Biochemist: The surface this nanobody covers is a patch of strands and loops on a cupredoxin domain-containing protein.

The target sequence is: MKSLQRRRFIQQGIACATGALFAAAGSTALAAESATYALTIHDDKFEPETLQVPAGKRVKIAITNARKSPSEFESAELSREKIVPAGLTLDLWIGPLKPGKYAFFDDFNPAVKGWIEVTAKGQ

The starting nanobody is: QVKLQESGGGLVQPGGSLRLSCASSVPIFSLAYLGWYRQAPGKQRELVAGIYDGVKLKYADSVKGRFTISRDDAKNTVFLQMNSLTTEDTAVYYCNAVLDSDYSNSLYWGQGTQVTVSS

Co-folded model of the target and the binder:
Amino acid sequence: MKSLQRRRFIQQGIACATGALFAAAGSTALAAESATYALTIHDDKFEPETLQVPAGKRVKIAITNARKSPSEFESAELSREKIVPAGLTLDLWIGPLKPGKYAFFDDFNPAVKGWIEVTAKGQ
Amino acid sequence: QVKLQESGGGLVQPGGSLRLSCASSVPIFSLAYLGWYRQAPGKQRELVAGIYDGVKLKYADSVKGRFTISRDDAKNTVFLQMNSLTTEDTAVYYCNAVLDSDYSNSLYWGQGTQVTVSS
Repeated sequence: MKSLQRRRFIQQGIACATGALFAAAGSTALAAESATYALTIHDDKFEPETLQVPAGKRVKIAITNARKSPSEFESAELSREKIVPAGLTLDLWIGPLKPGKYAFFDDFNPAVKGWIEVTAKGQ
Repeated sequence: QVKLQESGGGLVQPGGSLRLSCASSVPIFSLAYLGWYRQAPGKQRELVAGIYDGVKLKYADSVKGRFTISRDDAKNTVFLQMNSLTTEDTAVYYCNAVLDSDYSNSLYWGQGTQVTVSS
């Protein structure tokens, strides 16, 4: 009753290959480029309202629209404009950025605003 | 440029069925999202059903169990099968597609097809 699919023979094969490659190659470069941050659009707010990300790195934000209508991550300061259909999660890449606080809003619901806060990590 | 053309709307009695089609001018496997929204008079356009990343499905709660979205890549067409229709399903139905990139995207709408559920 352990399902072959649940035992993830695929996962075991993936894990072995990924583990070997990750151990051999995963020293530094993969960790530096794989950070993903979550952001959710609601009718009355972004969650979180301020998203913390590191300076000096390109980062990926997974933006989920929890509304029933299209919405948007829009920021002139970041030069980014990503429309997200209802119920969809889309990725947005930002950076590398200098430390600071960068505003964004939902152009489909402009009273709803948020910030990306970029901090230098003791480097 | 992506052009989308809906068809299959019309007048139907409560309890009836309709099947909507949306033809795309580009291969639909190249799109990050394909789906259907609807807009009743005086209301916001709202999600009905969508296909994400080619295989992930999302339905509005009000249509789950009654509506089915599907695709035919060879015909570059997305379908919406609508069963057990009620007067609350009356709306203009719009096909929607997203062509996505790392920093932005392009969002395309069809012209809409009217669905009217009336006794």

How do they meet?

Structural biologist: All structures and binding outcomes here are computed predictions, not measurements. Numbering runs sequentially along each chain, with no antibody scheme. The binder's framework meets target K68, S69, P70 and A86, CDR1 and CDR2 converge on target L88, and CDR3 lies along target R80, K82 and I83.

Biochemist: In CDR3, D102 forms a salt bridge with target R58 and a backbone hydrogen bond with W93. Y103 touches target R80 and W93, and N105 touches target K82 and I83. Briefly: D102->Q + Y103->D + N105->F and predicted binding?

Structural biologist: Impairs it, so the start remains the current lead. No reliable pose emerges. Removing the salt-bridging charge could matter, but so could either other mutation.

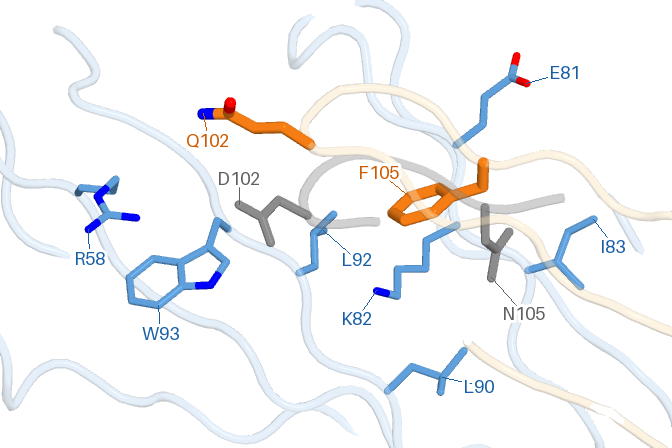
Binder N105->F and D102->Q are shown near target R58, K82, I83 and W93, with old side chains gray, new ones orange and target residues blue. Each close-up shows one of several predicted models, with close polar atoms joined by dashes; only those that persist from model to model count as bonds in the text.

Biochemist: Binder Y33 rests on target P85 and L88, while N105 hydrogen-bonds to the target's I83 backbone. If Y33->Q + N105->Y were built, would it beat the current lead?

Structural biologist: Probably not; it is predicted to fall short. Its placement is uncertain, so lost ring packing at 33 and crowding at 105 are only guesses.

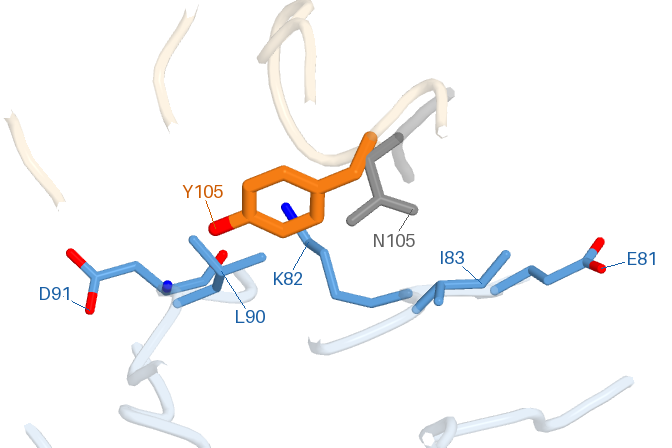
Binder N105->Y is overlaid on the earlier pose beside target E81, K82 and I83.

Biochemist: Y52 in CDR2 touches target L88, and Y103 lies against target R80 and W93. Is Y52->N + Y103->V predicted to bind more strongly?

Structural biologist: No, it appears comparable and isn't kept. N52 still touches target L88 and hydrogen-bonds to the T89 backbone; V103 retains target R80 and pairs with the E81 backbone. Framework hydrogen bonds to target S69 disappear, perhaps offsetting the gains.

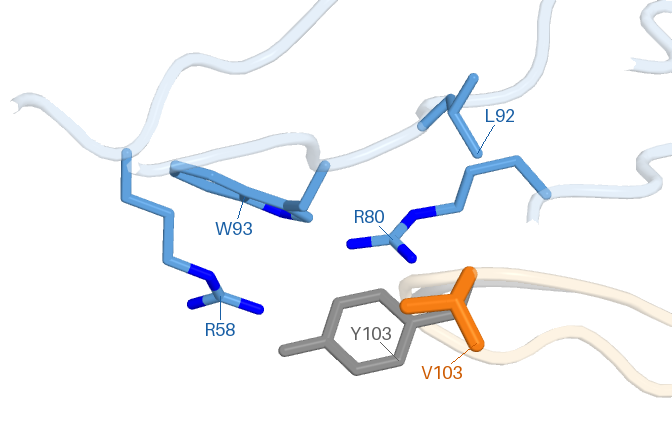
Binder Y103->V appears with target R58, R80, L92 and W93.

Biochemist: Binder N105 sits against target K82 and I83. What does N105->S alone do to predicted binding?

Structural biologist: Improves it, making this the current lead. Serine preserves those contacts and adds a backbone hydrogen bond with target E81. The pose shifts, trading some contacts and bringing binder K58 onto target G87 and L88. The smaller side chain may let the backbones approach more closely.

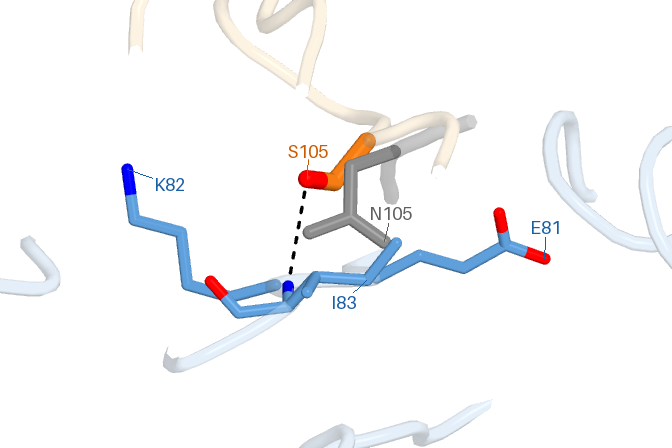
Binder N105->S is shown by target E81, K82 and I83, with the old binder overlaid on the new pose.

Biochemist: Y33 covers target P85 and L88, L107 nestles against target P70, I83 and F108, and binder Y108 has no consistent contact. Would Y33->R + L107->T + Y108->F outdo the current lead?

Structural biologist: Probably not; it is predicted to fall far short, without a dependable pose. Polar replacements at 33 and 107 plausibly suit those hydrophobic surfaces poorly.

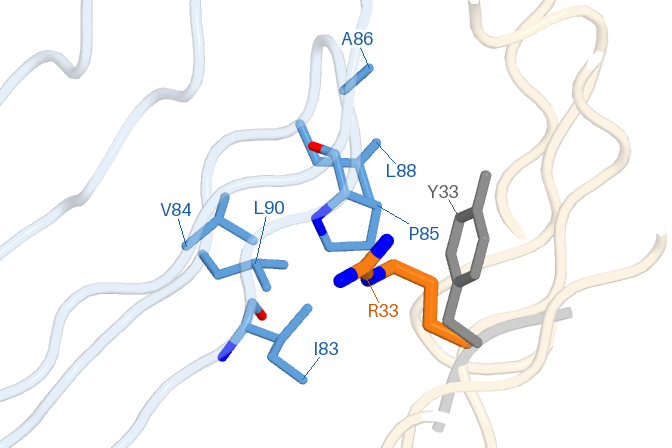
Binder Y33->R is overlaid on the earlier pose near target P85, L88 and L90.

Biochemist: Binder L57 has no regular target partner, while S105 hydrogen-bonds with target E81 and I83. Is L57->T + S105->A predicted to bind more strongly?

Structural biologist: No, far more weakly, and its geometry is unresolved. Alanine lacks the hydroxyl that bonds to the target's I83 backbone, suggesting smallness isn't enough, though L57->T may contribute.

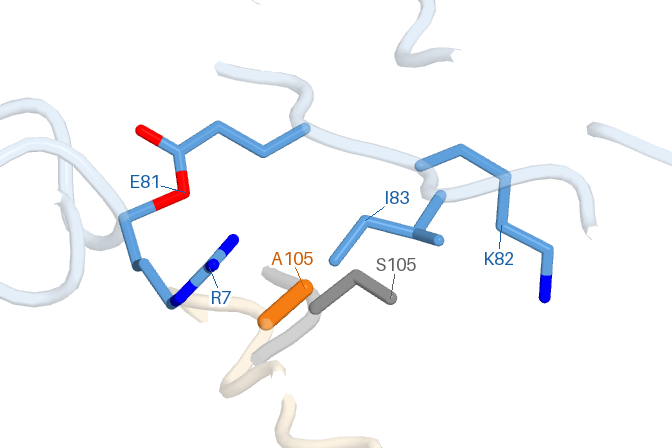
Binder S105->A is overlaid on the earlier pose beside target E81, K82 and I83.

Biochemist: A32 in CDR1 makes no lasting contact; Y103 now meets target R80 and the E81 backbone. A32->N + Y103->F and predicted binding?

Structural biologist: Improves it greatly, and both enter the current lead. F103 keeps the same contacts, N32 gains no steady partner, and binder E46 now touches target K68. These contacts don't explain so large a gain or show which mutation supplies it.

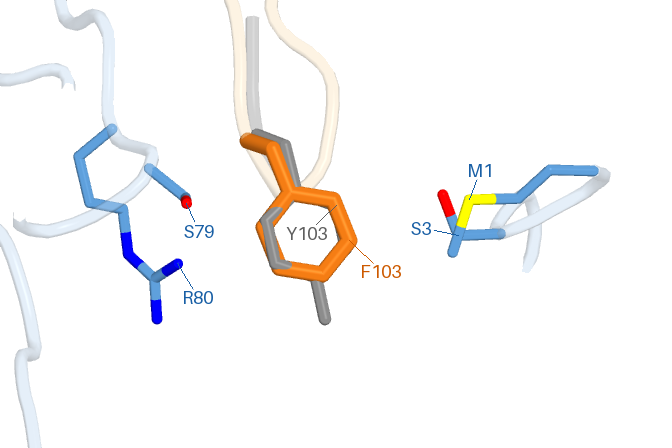
Binder Y103->F is shown by target S79 and R80, with the old binder overlaid on the new pose.

Biochemist: F103 leans on target R80, S104 grazes target E81, and S105 bonds to target I83. Would F103->M + S104->G + S105->N beat the current lead?

Structural biologist: Probably not; predicted binding is much weaker. M103 loses the target R80 packing and E81 backbone bond, and N105 loses the bond to target I83. Glycine might also loosen the loop.

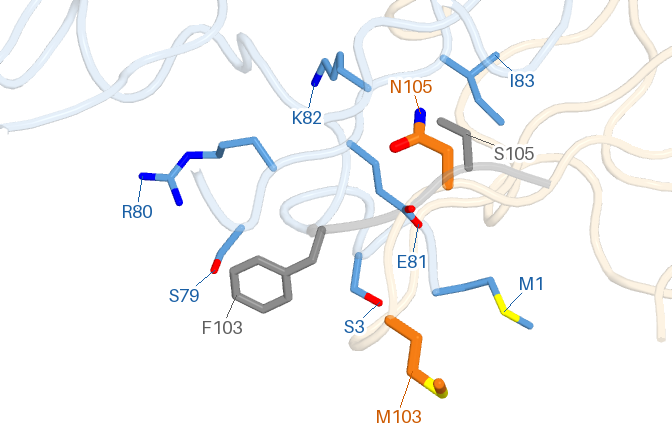
Binder S105->N and F103->M appear along target S79 through I83.

Biochemist: Binder Y52 now spans target L88 and L90. Is Y52->D predicted to bind more strongly?

Structural biologist: No, far more weakly. The pose shifts, and aspartate reaches only target L88. A short, charged side chain is probably a poor cover for leucines.

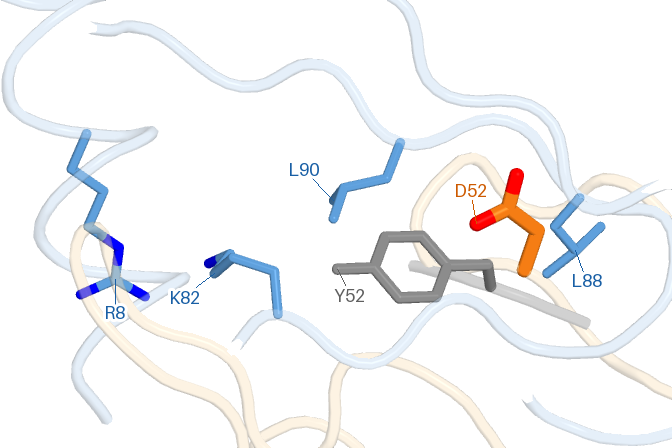
Binder Y52->D appears with target K82, L88 and L90.

Biochemist: Binder S104 only brushes target E81. What about S104->T and predicted binding?

Structural biologist: Essentially no effect, so serine stays. Threonine makes the same glancing contact, its extra methyl apparently finding little to touch.

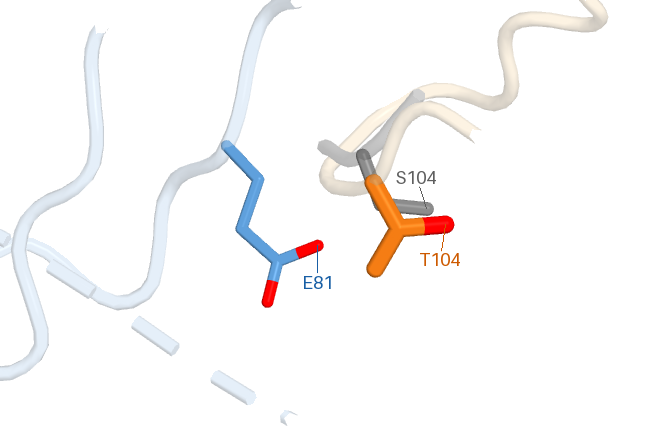
Binder S104->T is shown by target E81, with the old binder overlaid on the new pose.

Biochemist: Y33 contacts target P85 and L88, K56 hydrogen-bonds to the target's T89 backbone, and L107 meets target P70, I83 and F108. Would Y33->W + K56->L + L107->I beat the current lead?

Structural biologist: Most likely, yes; it is predicted to bind better and takes over. W33 and I107 keep the same partners, L56 gives up the bond and skims target L88, and S105 gains a hydrogen bond to the target's E81 backbone. Better hydrophobic fit is plausible, but no single mutation can be credited.

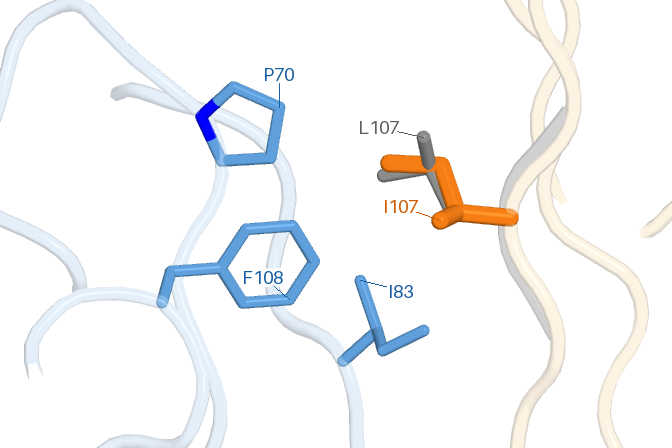
Binder L107->I is shown by target P70, I83 and F108, with the old binder overlaid on the new pose.

Biochemist: Y52 still lies across target L88 and L90. Is Y52->R predicted to bind more strongly?

Structural biologist: No, much more weakly. Arginine leaves both leucines and just grazes target T89; the pose shifts, and W33 loses target P85. Either charge seems unwelcome here, whereas neutral asparagine is tolerated in the earlier paired variant, perhaps through its hydrogen bond.

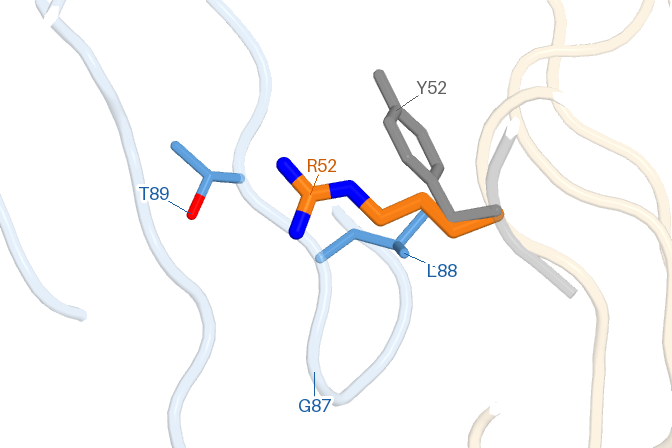
Binder Y52->R is shown by target G87, L88 and T89, with the old binder overlaid on the new pose.

Biochemist: Alongside Y52 on those leucines, binder K58 rests on target G87 and L88. Y52->Q + K58->F and predicted binding?

Structural biologist: Impairs it severely, leaving no trustworthy pose. Both mutations could disturb packing around target L88.

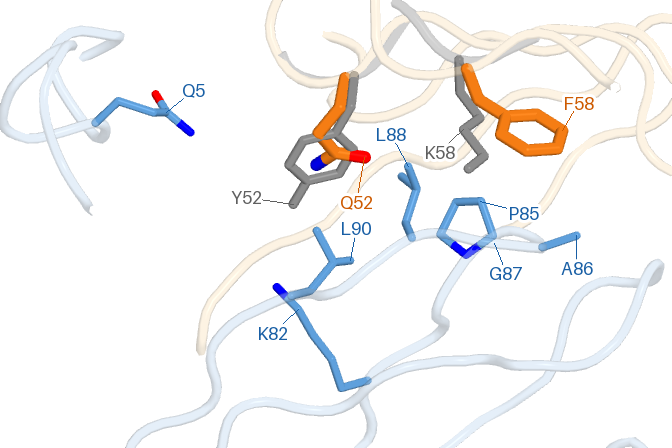
Binder K58->F and Y52->Q are overlaid on the earlier pose near target G87, L88 and L90.

Biochemist: W33 covers target P85 and L88, and F103 meets target R80 and E81. Would W33->L + F103->R beat the current lead?

Structural biologist: Probably not; it is predicted to fall short. In a shifted pose, L33 trades target P85 for L90. R103 loses the backbone bond with target E81 and sits near R80, where like charges probably repel.

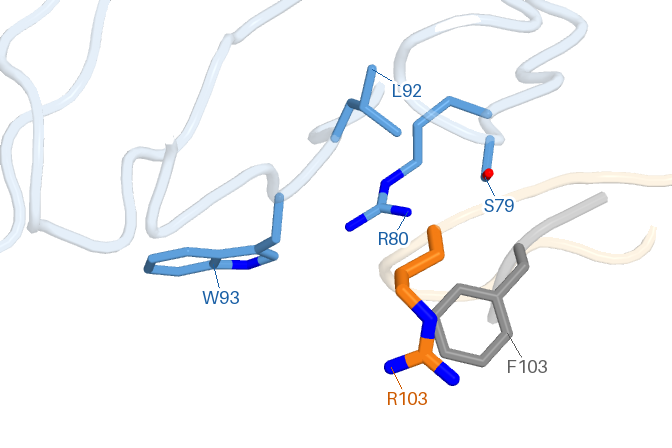
Binder F103->R appears with target S79, R80, L92 and W93.

Biochemist: Binder F29 has no stable contact, K58 touches target G87 and L88, and F103 touches target R80. Is F29->Y + K58->I + F103->W predicted to bind more strongly?

Structural biologist: No, far more weakly, with no convincing placement. Tryptophan may be too bulky, or branched isoleucine may replace flexible lysine poorly; the causes can't be separated.

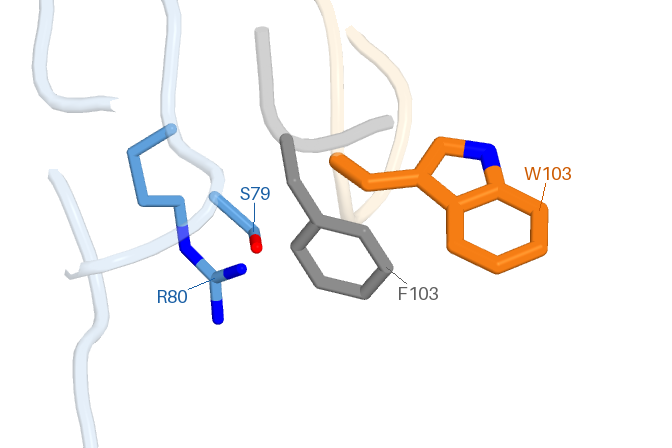
Binder F103->W appears beside target S79 and R80.

Biochemist: Which design comes out best overall?

Structural biologist: The one carrying A32->N + Y33->W + K56->L + Y103->F + N105->S + L107->I. It has a confidently modelled interface and is predicted to bind far better than the start.

Its sequence is: QVKLQESGGGLVQPGGSLRLSCASSVPIFSLNWLGWYRQAPGKQRELVAGIYDGVLLKYADSVKGRFTISRDDAKNTVFLQMNSLTTEDTAVYYCNAVLDSDFSSSIYWGQGTQVTVSS

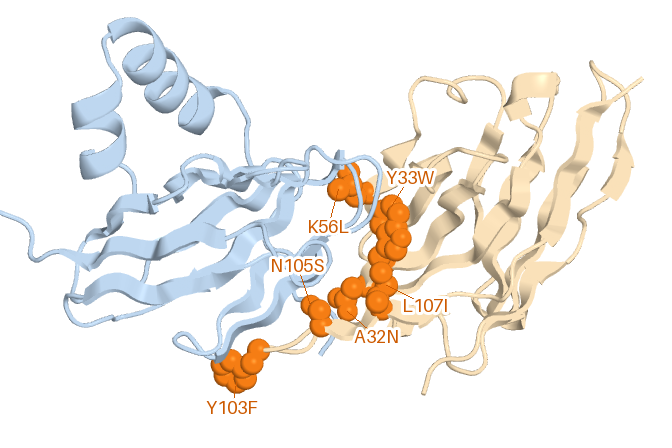
The whole final complex shows the target in pale blue and the binder in pale orange, with side chains that differ from the start as orange spheres.

Biochemist: So what does this target want from a binder?

Structural biologist: The predictions favor aromatics at binder 33 and 52 over target P85, L88 and L90, with binder K58 retained alongside, and a branched hydrophobic residue at 107 against target P70, I83 and F108. Along the target strand from R80 to I83, they favor phenylalanine at binder 103 and a small hydrogen-bonding serine at 105. Binder D100 forms a salt bridge with target K82, and framework Y37, L47 and W109 hold the target's loops, though no variant tests them.

The clearest thing to avoid is charge at binder 52. Combined mutations also argue, less directly, against glutamine or arginine at 33, charge at 103, and extra bulk or loss of the hydroxyl at 105.